Substitutions in a minibinder against a nucleoside triphosphate pyrophosphatase

A tyrosine on one of the target's strands stood out at this site, alongside a helix studded with alanines and glutamates. The target was a nucleoside triphosphate pyrophosphatase from Actinomycetota, and the binder had 67 residues. Every structure and binding outcome here was computed, with no measurement behind it.

Target sequence: MTESHPRRRLVLASQSPARLNLLRQAGLDPEVIVSGVDEDAVTAPTPAELALALAEAKASVVAAKPEVKGALVIGCDSVLDLDGEALGKPADAEEATARWKAMRGRAGTLQTGHCVYDTATGRYTSATASTVVHFGEPSDEEIAAYVASGEPLYVAGAFTLDGRSAPFIDGIDGDHGNVIGISLPLVRRLLAQLGVAITDLWTPRVP

Starting binder: SNNPVVFAFTDEDGNEYMVLRHVGQDGKLYLLVIKEDPNGKYTVKLLALEEFEKEFGISVDEFRDKL

The two are predicted to dock like this:
């Protein structure tokens, strides 16, 4: 039996352009509704729990809005876990420089919390995806040039996998999307736990 | 429609709280406390049950059946 179901409304509770782009490249068309959650006043036992809690909070705040009905809401949050310390966006160029001097030659873990909330049923599923990042050993001059570009100030962990710091990343163990901002394989599993096939959310291709 | 909020309250300063059930990766039960101030700013705490009771003076027995 083949049934056509209306495409469910998909909402991304994140202002991250990288997350939006990854979802769009996977054939999805989310609306963006910013949660307004302030990440500065959050306590959690570990970086992975911090990322999960923030993802759940962002999804829940957006899902509670009266204008968000009949929707699947994705909440998402990423932190760099460096030896148990949660590292978000650096506050300024000085902090970005100090972060790179601390990271080089080491491995850290990108912890990205995911939450999918179905406003039609009130159910949600959530999990943290973890991806190990092996940092290379850029010189002090290379770090200074990267920080001067401004790029590290806008990303969790002060690095990008697919941007200017790519030459300074020796490799990853796991999902590259998780480092960029969102694990699409995990999103698929979380949707499946809610009875939603991700292929039912694909937009039609425009010739 | 329905959401995972197990308890909600407002304090004397007009901050509105949503409390959600959260099972940590360590398997322990926590409360995810989302605070909305009167200006619409949201802040978040993840608390053990005893920490919640100490901080807010509210017994979790009021919503234990939802945990």
């Amino acid at each position: 039996m083949t049934e056509s179901h209306p495409r469910r409304r998909l909402v991304l509770a994140s202002q991250s352009p990288a997350r939006l782009n990854l979802l769009r490249q996977a054939g999805l068309d989310p609306e963006v509704i910013v949660s307004g959650v302030d990440e500065d006043a959050v306590t959690a036992p570990t970086p992975a729990e911090l990322a999960l809690a923030l993802a759940e909070a962002k999804a829940s705040v957006v899902a509670a809005k009266p204008e968000v009905k009949g929707a699947l809401v994705i909440g998402c949050d990423s932190v760099l876990d460096l030896d148990g310390e949660a590292l978000g966006k650096p506050a300024d160029a000085e902090e970005a420089t100090a972060r790179w001097k601390a990271m080089r030659g080491r491995a850290g873990t990108l912890q990205t919390g995911h939450c999918v909330y179905d406003t039609a049923t009130g159910r949600y599923t959530s999990a943290t995806a973890s991806t190990v990042v092996h940092f290379g050993e850029p010189s002090d001059e290379e770090i200074a040039a990267y920080v001067a570009s401004g790029e590290p100030l806008y990303v969790a962990g002060a690095f990008t996998l697919d941007g200017r710091s790519a030459p300074f990343i020796d490799g990853i163990d796991g999902d590259h999307g998780n480092v960029i901002g969102i694990s699409l394989p995990l999103v698929r599993r979380l949707l499946a736990q809610l009875g939603v096939a991700i292929t039912d959310l694909w937009t039609p291709r425009v010739p | 429609s329905n959401n995972p909020v197990v308890f909600a309250f407002t304090d004397e300063d007009g901050n509105e709280y949503m409390v959600l059930r959260h099972v940590g990766q360590d398997g322990k039960l926590y409360l995810l406390v989302i605070k909305e101030d009167p200006n619409g700013k949201y802040t978040v705490k993840l608390l053990a049950l005893e920490e919640f009771e100490k901080e807010f003076g509210i017994s979790v027995d009021e919503f234990r059946d939802k945990l």

1. Against the running best, at this point the starting binder, asparagine 2 to serine likely tied on binding. The asparagine, in the binder's N-terminal loop, only grazed target Thr121 and Gly122. Serine did the same and also brushed Arg123, so little changed and the substitution was dropped.

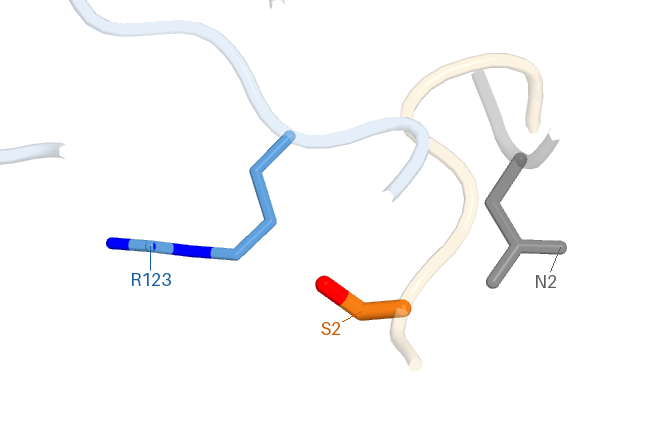
Asparagine 2 to serine near target Arg123, with the old binder overlaid on the new pose, the old side chain gray, the new one orange and the target blue. These views use one predicted model apiece and draw its polar contacts as dashes; the description keeps to bonds found in a majority of the models.

2. Threonine 43 to valine was probably indistinguishable from the running best in predicted binding. On the binder's fourth strand, threonine rested against target Asp38 and Ala41, while the similarly shaped valine kept only Ala41. Trading a hydroxyl for a methyl brought no evident benefit, and threonine stayed.

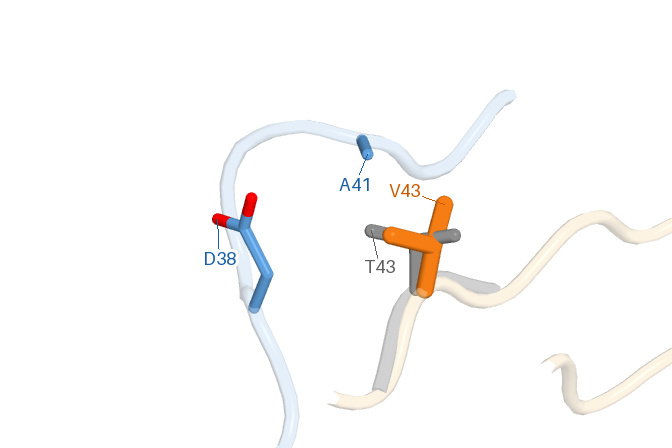
Threonine 43 to valine, with target Asp38 and Ala41.

3. For this binder, glutamine 25 to lysine was predicted to hinder binding. Both loop residues hydrogen-bonded to target Glu49 through their backbone, but only glutamine also packed against it. Lysine formed no salt bridge despite its opposite charge, so the lost packing apparently went uncompensated.

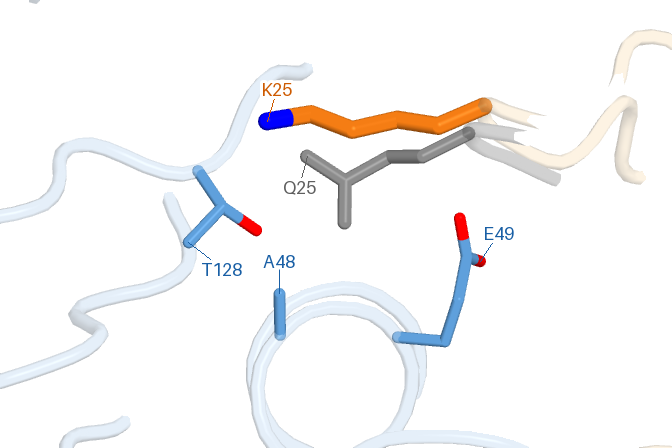
Glutamine 25 to lysine, with target Ala48, Glu49 and Thr128.

4. Against the running best, leucine 46 to serine likely lost heavily on predicted binding. This fourth-strand leucine had shared a backbone hydrogen bond with target Thr43 and leaned on Ala44. The mutant could not be placed reliably on the target. A small polar residue may have undermined the strand's packing, but there were no dependable contacts to check that against.

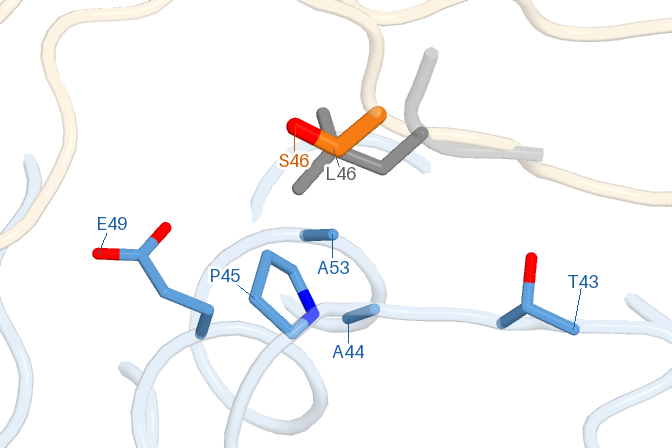
Leucine 46 to serine, with target Thr43, Ala44 and Pro45 among the residues shown.

5. Glutamine 25 to leucine was modelled as probably tighter than the running best. Leucine kept the backbone hydrogen bond and the packing with target Glu49, and added Ala48 and Leu52. Together with the lysine result, this suggested that covering the helix's nonpolar surface mattered more here than matching its charge. The substitution was carried forward.

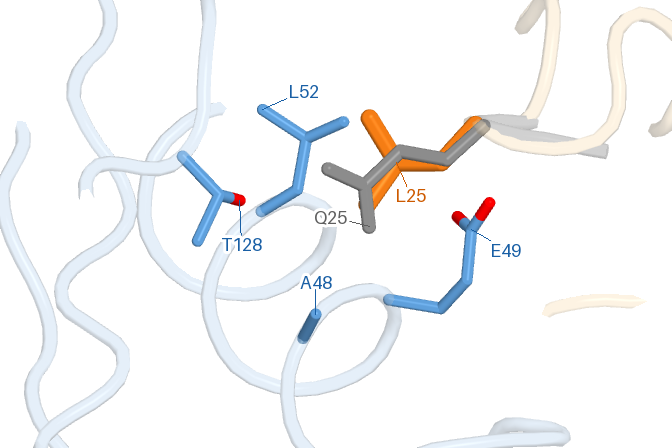
Glutamine 25 to leucine, with target Ala48, Glu49 and Leu52.

6. For this binder, proline 4 to phenylalanine was predicted to help binding. From the N-terminal loop, proline had touched target Tyr117 and Tyr124. Phenylalanine kept both and reached Glu56, Ser60 and Cys115, so its ring plausibly filled the space between the target's helix and strands. Binder Asn2 also gained a hydrogen bond to the backbone of target Tyr124, and binder Met18 and Leu20 settled against target Ser60. This mutant became the running best.

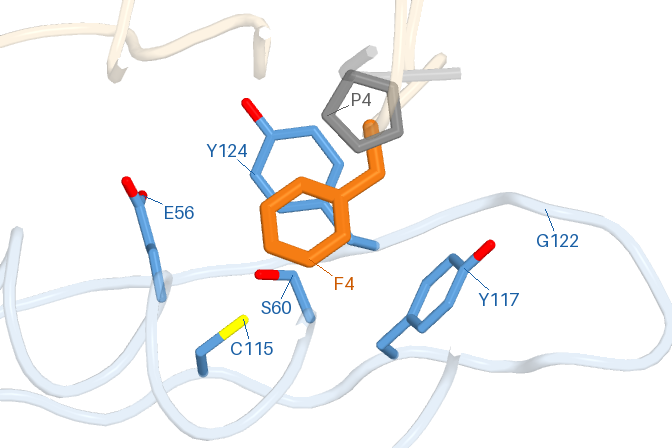
Proline 4 to phenylalanine, with target Glu56, Ser60, Cys115, Tyr117 and Tyr124.

7. Against the running best, phenylalanine 4 to leucine likely lost on computed binding. Leucine gave up all the ring's partners and lay against target Arg123 instead, while binder Asn2 lost its new hydrogen bond. Being hydrophobic was apparently not enough without the ring's size and flat shape.

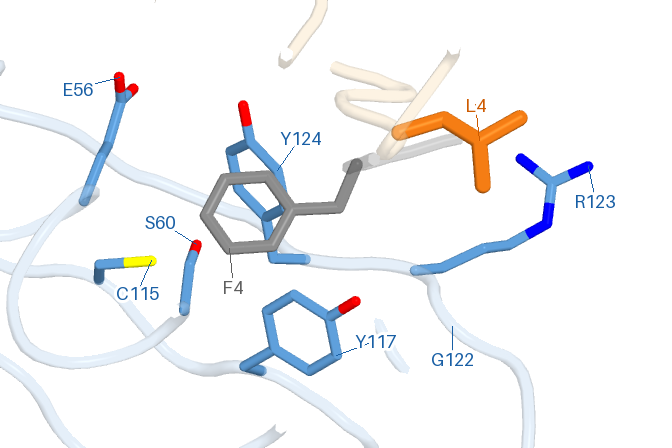
Phenylalanine 4 to leucine, with target Cys115, Tyr117, Arg123 and Tyr124 among the residues shown.

8. Histidine 22 to phenylalanine came out probably looser than the running best in the prediction. On the binder's second strand, histidine hydrogen-bonded to target Glu49 and Glu56 and packed against Leu52 and Glu56. Phenylalanine kept that packing and added Ala53, but its ring could not hydrogen-bond to the glutamates, which was the likely cost. Binder Asn2, Met18 and Leu25 lost contacts too.

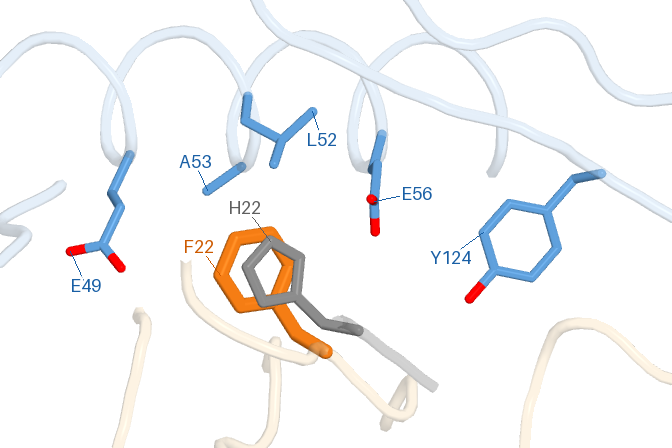
Histidine 22 to phenylalanine, with target Glu49, Leu52, Ala53 and Glu56.

9. For this binder, leucine 32 to isoleucine was expected to hinder binding. The third-strand leucine lay over target Ala53 and Ala57, whereas isoleucine touched Ala53 and Glu56. Branching nearer the backbone may have fitted the alanine patch less well. Elsewhere, binder Leu46 picked up target Ala44, but binder Asn2 lost its bond to the backbone of target Tyr124.

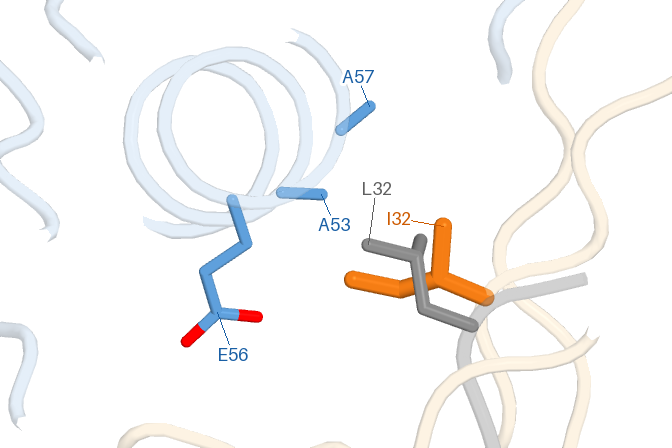
Leucine 32 to isoleucine, with target Ala53, Glu56 and Ala57.

10. Against the running best, asparagine 3 to leucine likely won on predicted binding. The loop asparagine had only skimmed target Gly122 and Tyr124. Leucine packed against Gly122, whose lack of a side chain may have let a nonpolar group lie close, and binder Met18 gained target Ala64. The substitution was kept alongside binder Phe4 and Leu25.

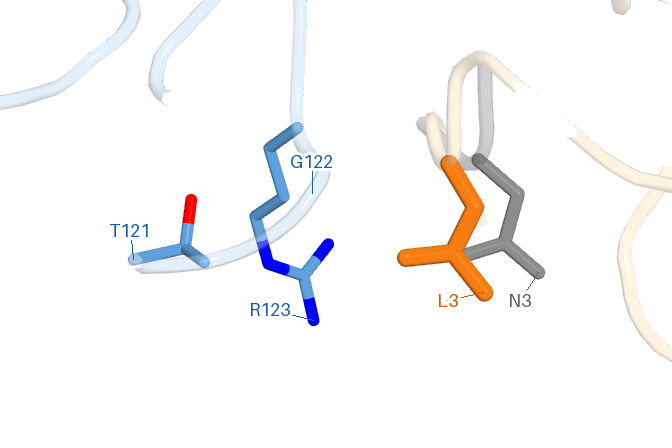
Asparagine 3 to leucine, with target Thr121, Gly122 and Arg123.

11. Valine 5 to threonine was modelled as probably much looser than the running best. Valine made only glancing contact with target Tyr117 and threonine made none that lasted, which hardly explained so large a drop. However, binder Asn2 lost its hydrogen bonds to target Tyr124, and binder Leu3 came off target Gly122. Valine may therefore have helped position the N-terminal loop.

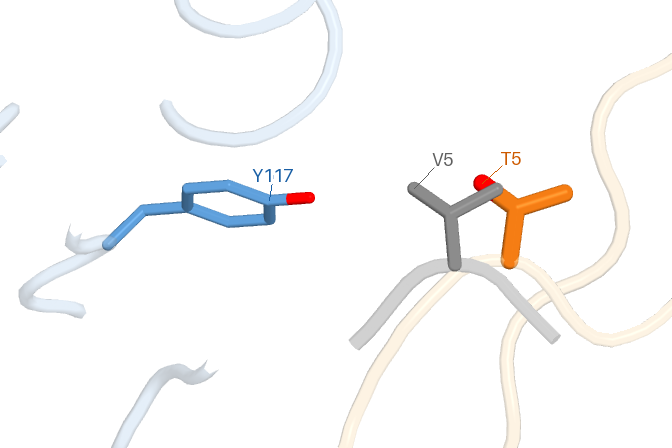
Valine 5 to threonine, with target Tyr117.

12. For this binder, valine 23 to alanine was predicted to be binding-neutral. Either second-strand residue merely brushed target Leu52 and Tyr124, so there was presumably little to lose. Binder Ile34 gained contact with target Val61 without a clear benefit, and valine stayed.

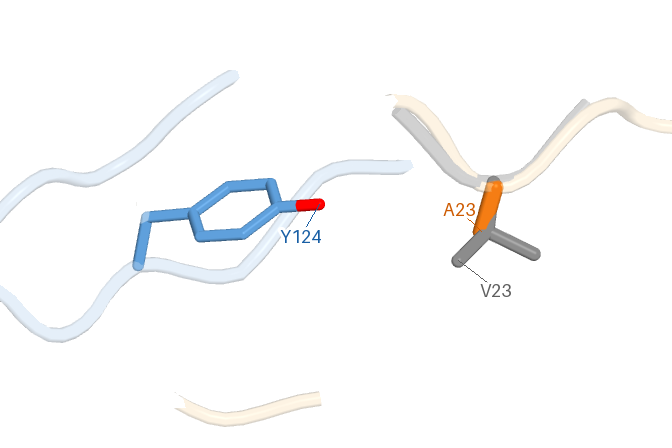
Valine 23 to alanine, with target Tyr124.

13. Against the running best, methionine 18 to glycine likely lost by a wide margin on computed binding. Methionine had stretched from the second strand across target Ser60, Val61 and Ala64, and glycine held none of them. Binder Asn2 and Phe4 also lost hydrogen bonds, and new packing by binder Lys41 and Tyr42 did not compensate. Glycine probably left a gap over the helix and may have loosened its own strand.

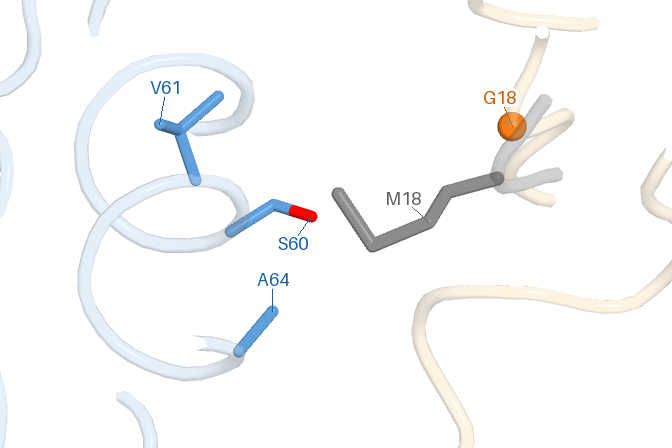
Methionine 18 to glycine, with target Ser60, Val61 and Ala64.

14. Phenylalanine 4 to arginine was probably far looser than the running best, according to the prediction. The ring's packing and the backbone bond to target Gly122 disappeared, and arginine made only a hydrogen bond from its backbone to target Tyr124. Binder Asn2 lost contacts with target Arg123 and Tyr124, although binder Lys41 gained a salt bridge to target Asp38. A flexible, charged side chain seemed poorly suited to this partly aromatic niche, even with target Glu56 nearby.

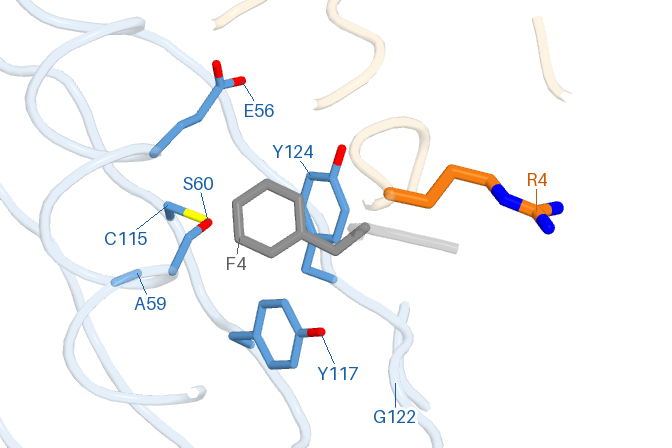
Phenylalanine 4 to arginine, with target Glu56, Cys115, Tyr117, Gly122 and Tyr124 among the residues shown.

15. For this binder, leucine 32 to phenylalanine was predicted to hinder binding severely. In the running best, leucine covered target Ala53, Glu56 and Ala57, but the mutant yielded no trustworthy bound arrangement. The ring may have been too bulky for this close approach to the helix. Taken with isoleucine, it suggested a position sensitive to shape.

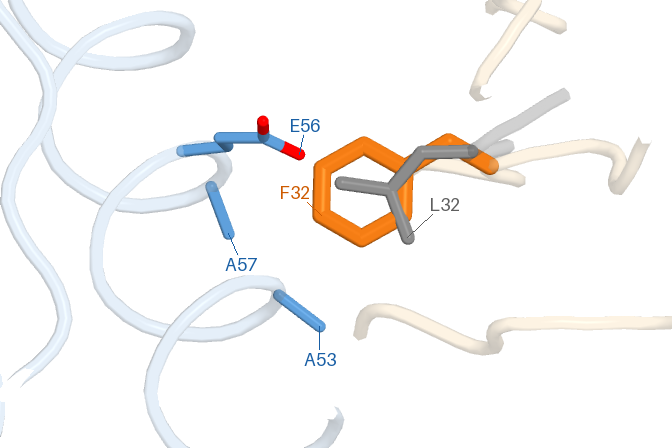
Leucine 32 to phenylalanine, with target Ala53, Glu56 and Ala57.

The best design overall combined asparagine 3 to leucine, proline 4 to phenylalanine and glutamine 25 to leucine. It was predicted to bind far better than the start, with a confidently modelled interface.

Final binder: SNLFVVFAFTDEDGNEYMVLRHVGLDGKLYLLVIKEDPNGKYTVKLLALEEFEKEFGISVDEFRDKL

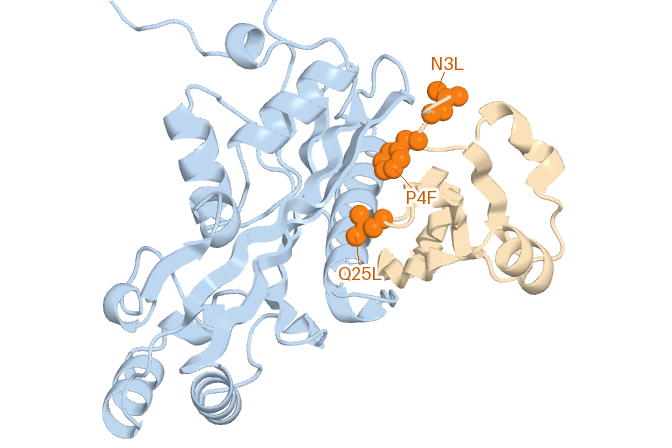
The final complex, with the target pale blue, the binder pale orange and the side chains that differ from the start as orange spheres.

The predictions favored a binder that covered the target's helix with well-fitted nonpolar side chains while holding the strand around target Tyr124. At the binder's N-terminus, that meant an aromatic Phe4 between helix and strands, Leu3 against target Gly122, and a nonpolar Val5, apparently as support. Along the helix, it meant binder Leu25 over target Ala48 and Leu52, binder Leu32 over target Ala53 and Ala57, and the long binder Met18 across target Ser60, Val61 and Ala64. Binder position 22 did better with histidine, which could hydrogen-bond to target Glu56, than with phenylalanine.

The predictions disfavored positive charges at binder positions 4 and 25 despite the nearby target glutamates, a smaller side chain at 4, altered branching or extra bulk at 32, and glycine at 18. They also argued against small polar replacements for binder Val5 and Leu46, even though neither was a main contact in the final interface.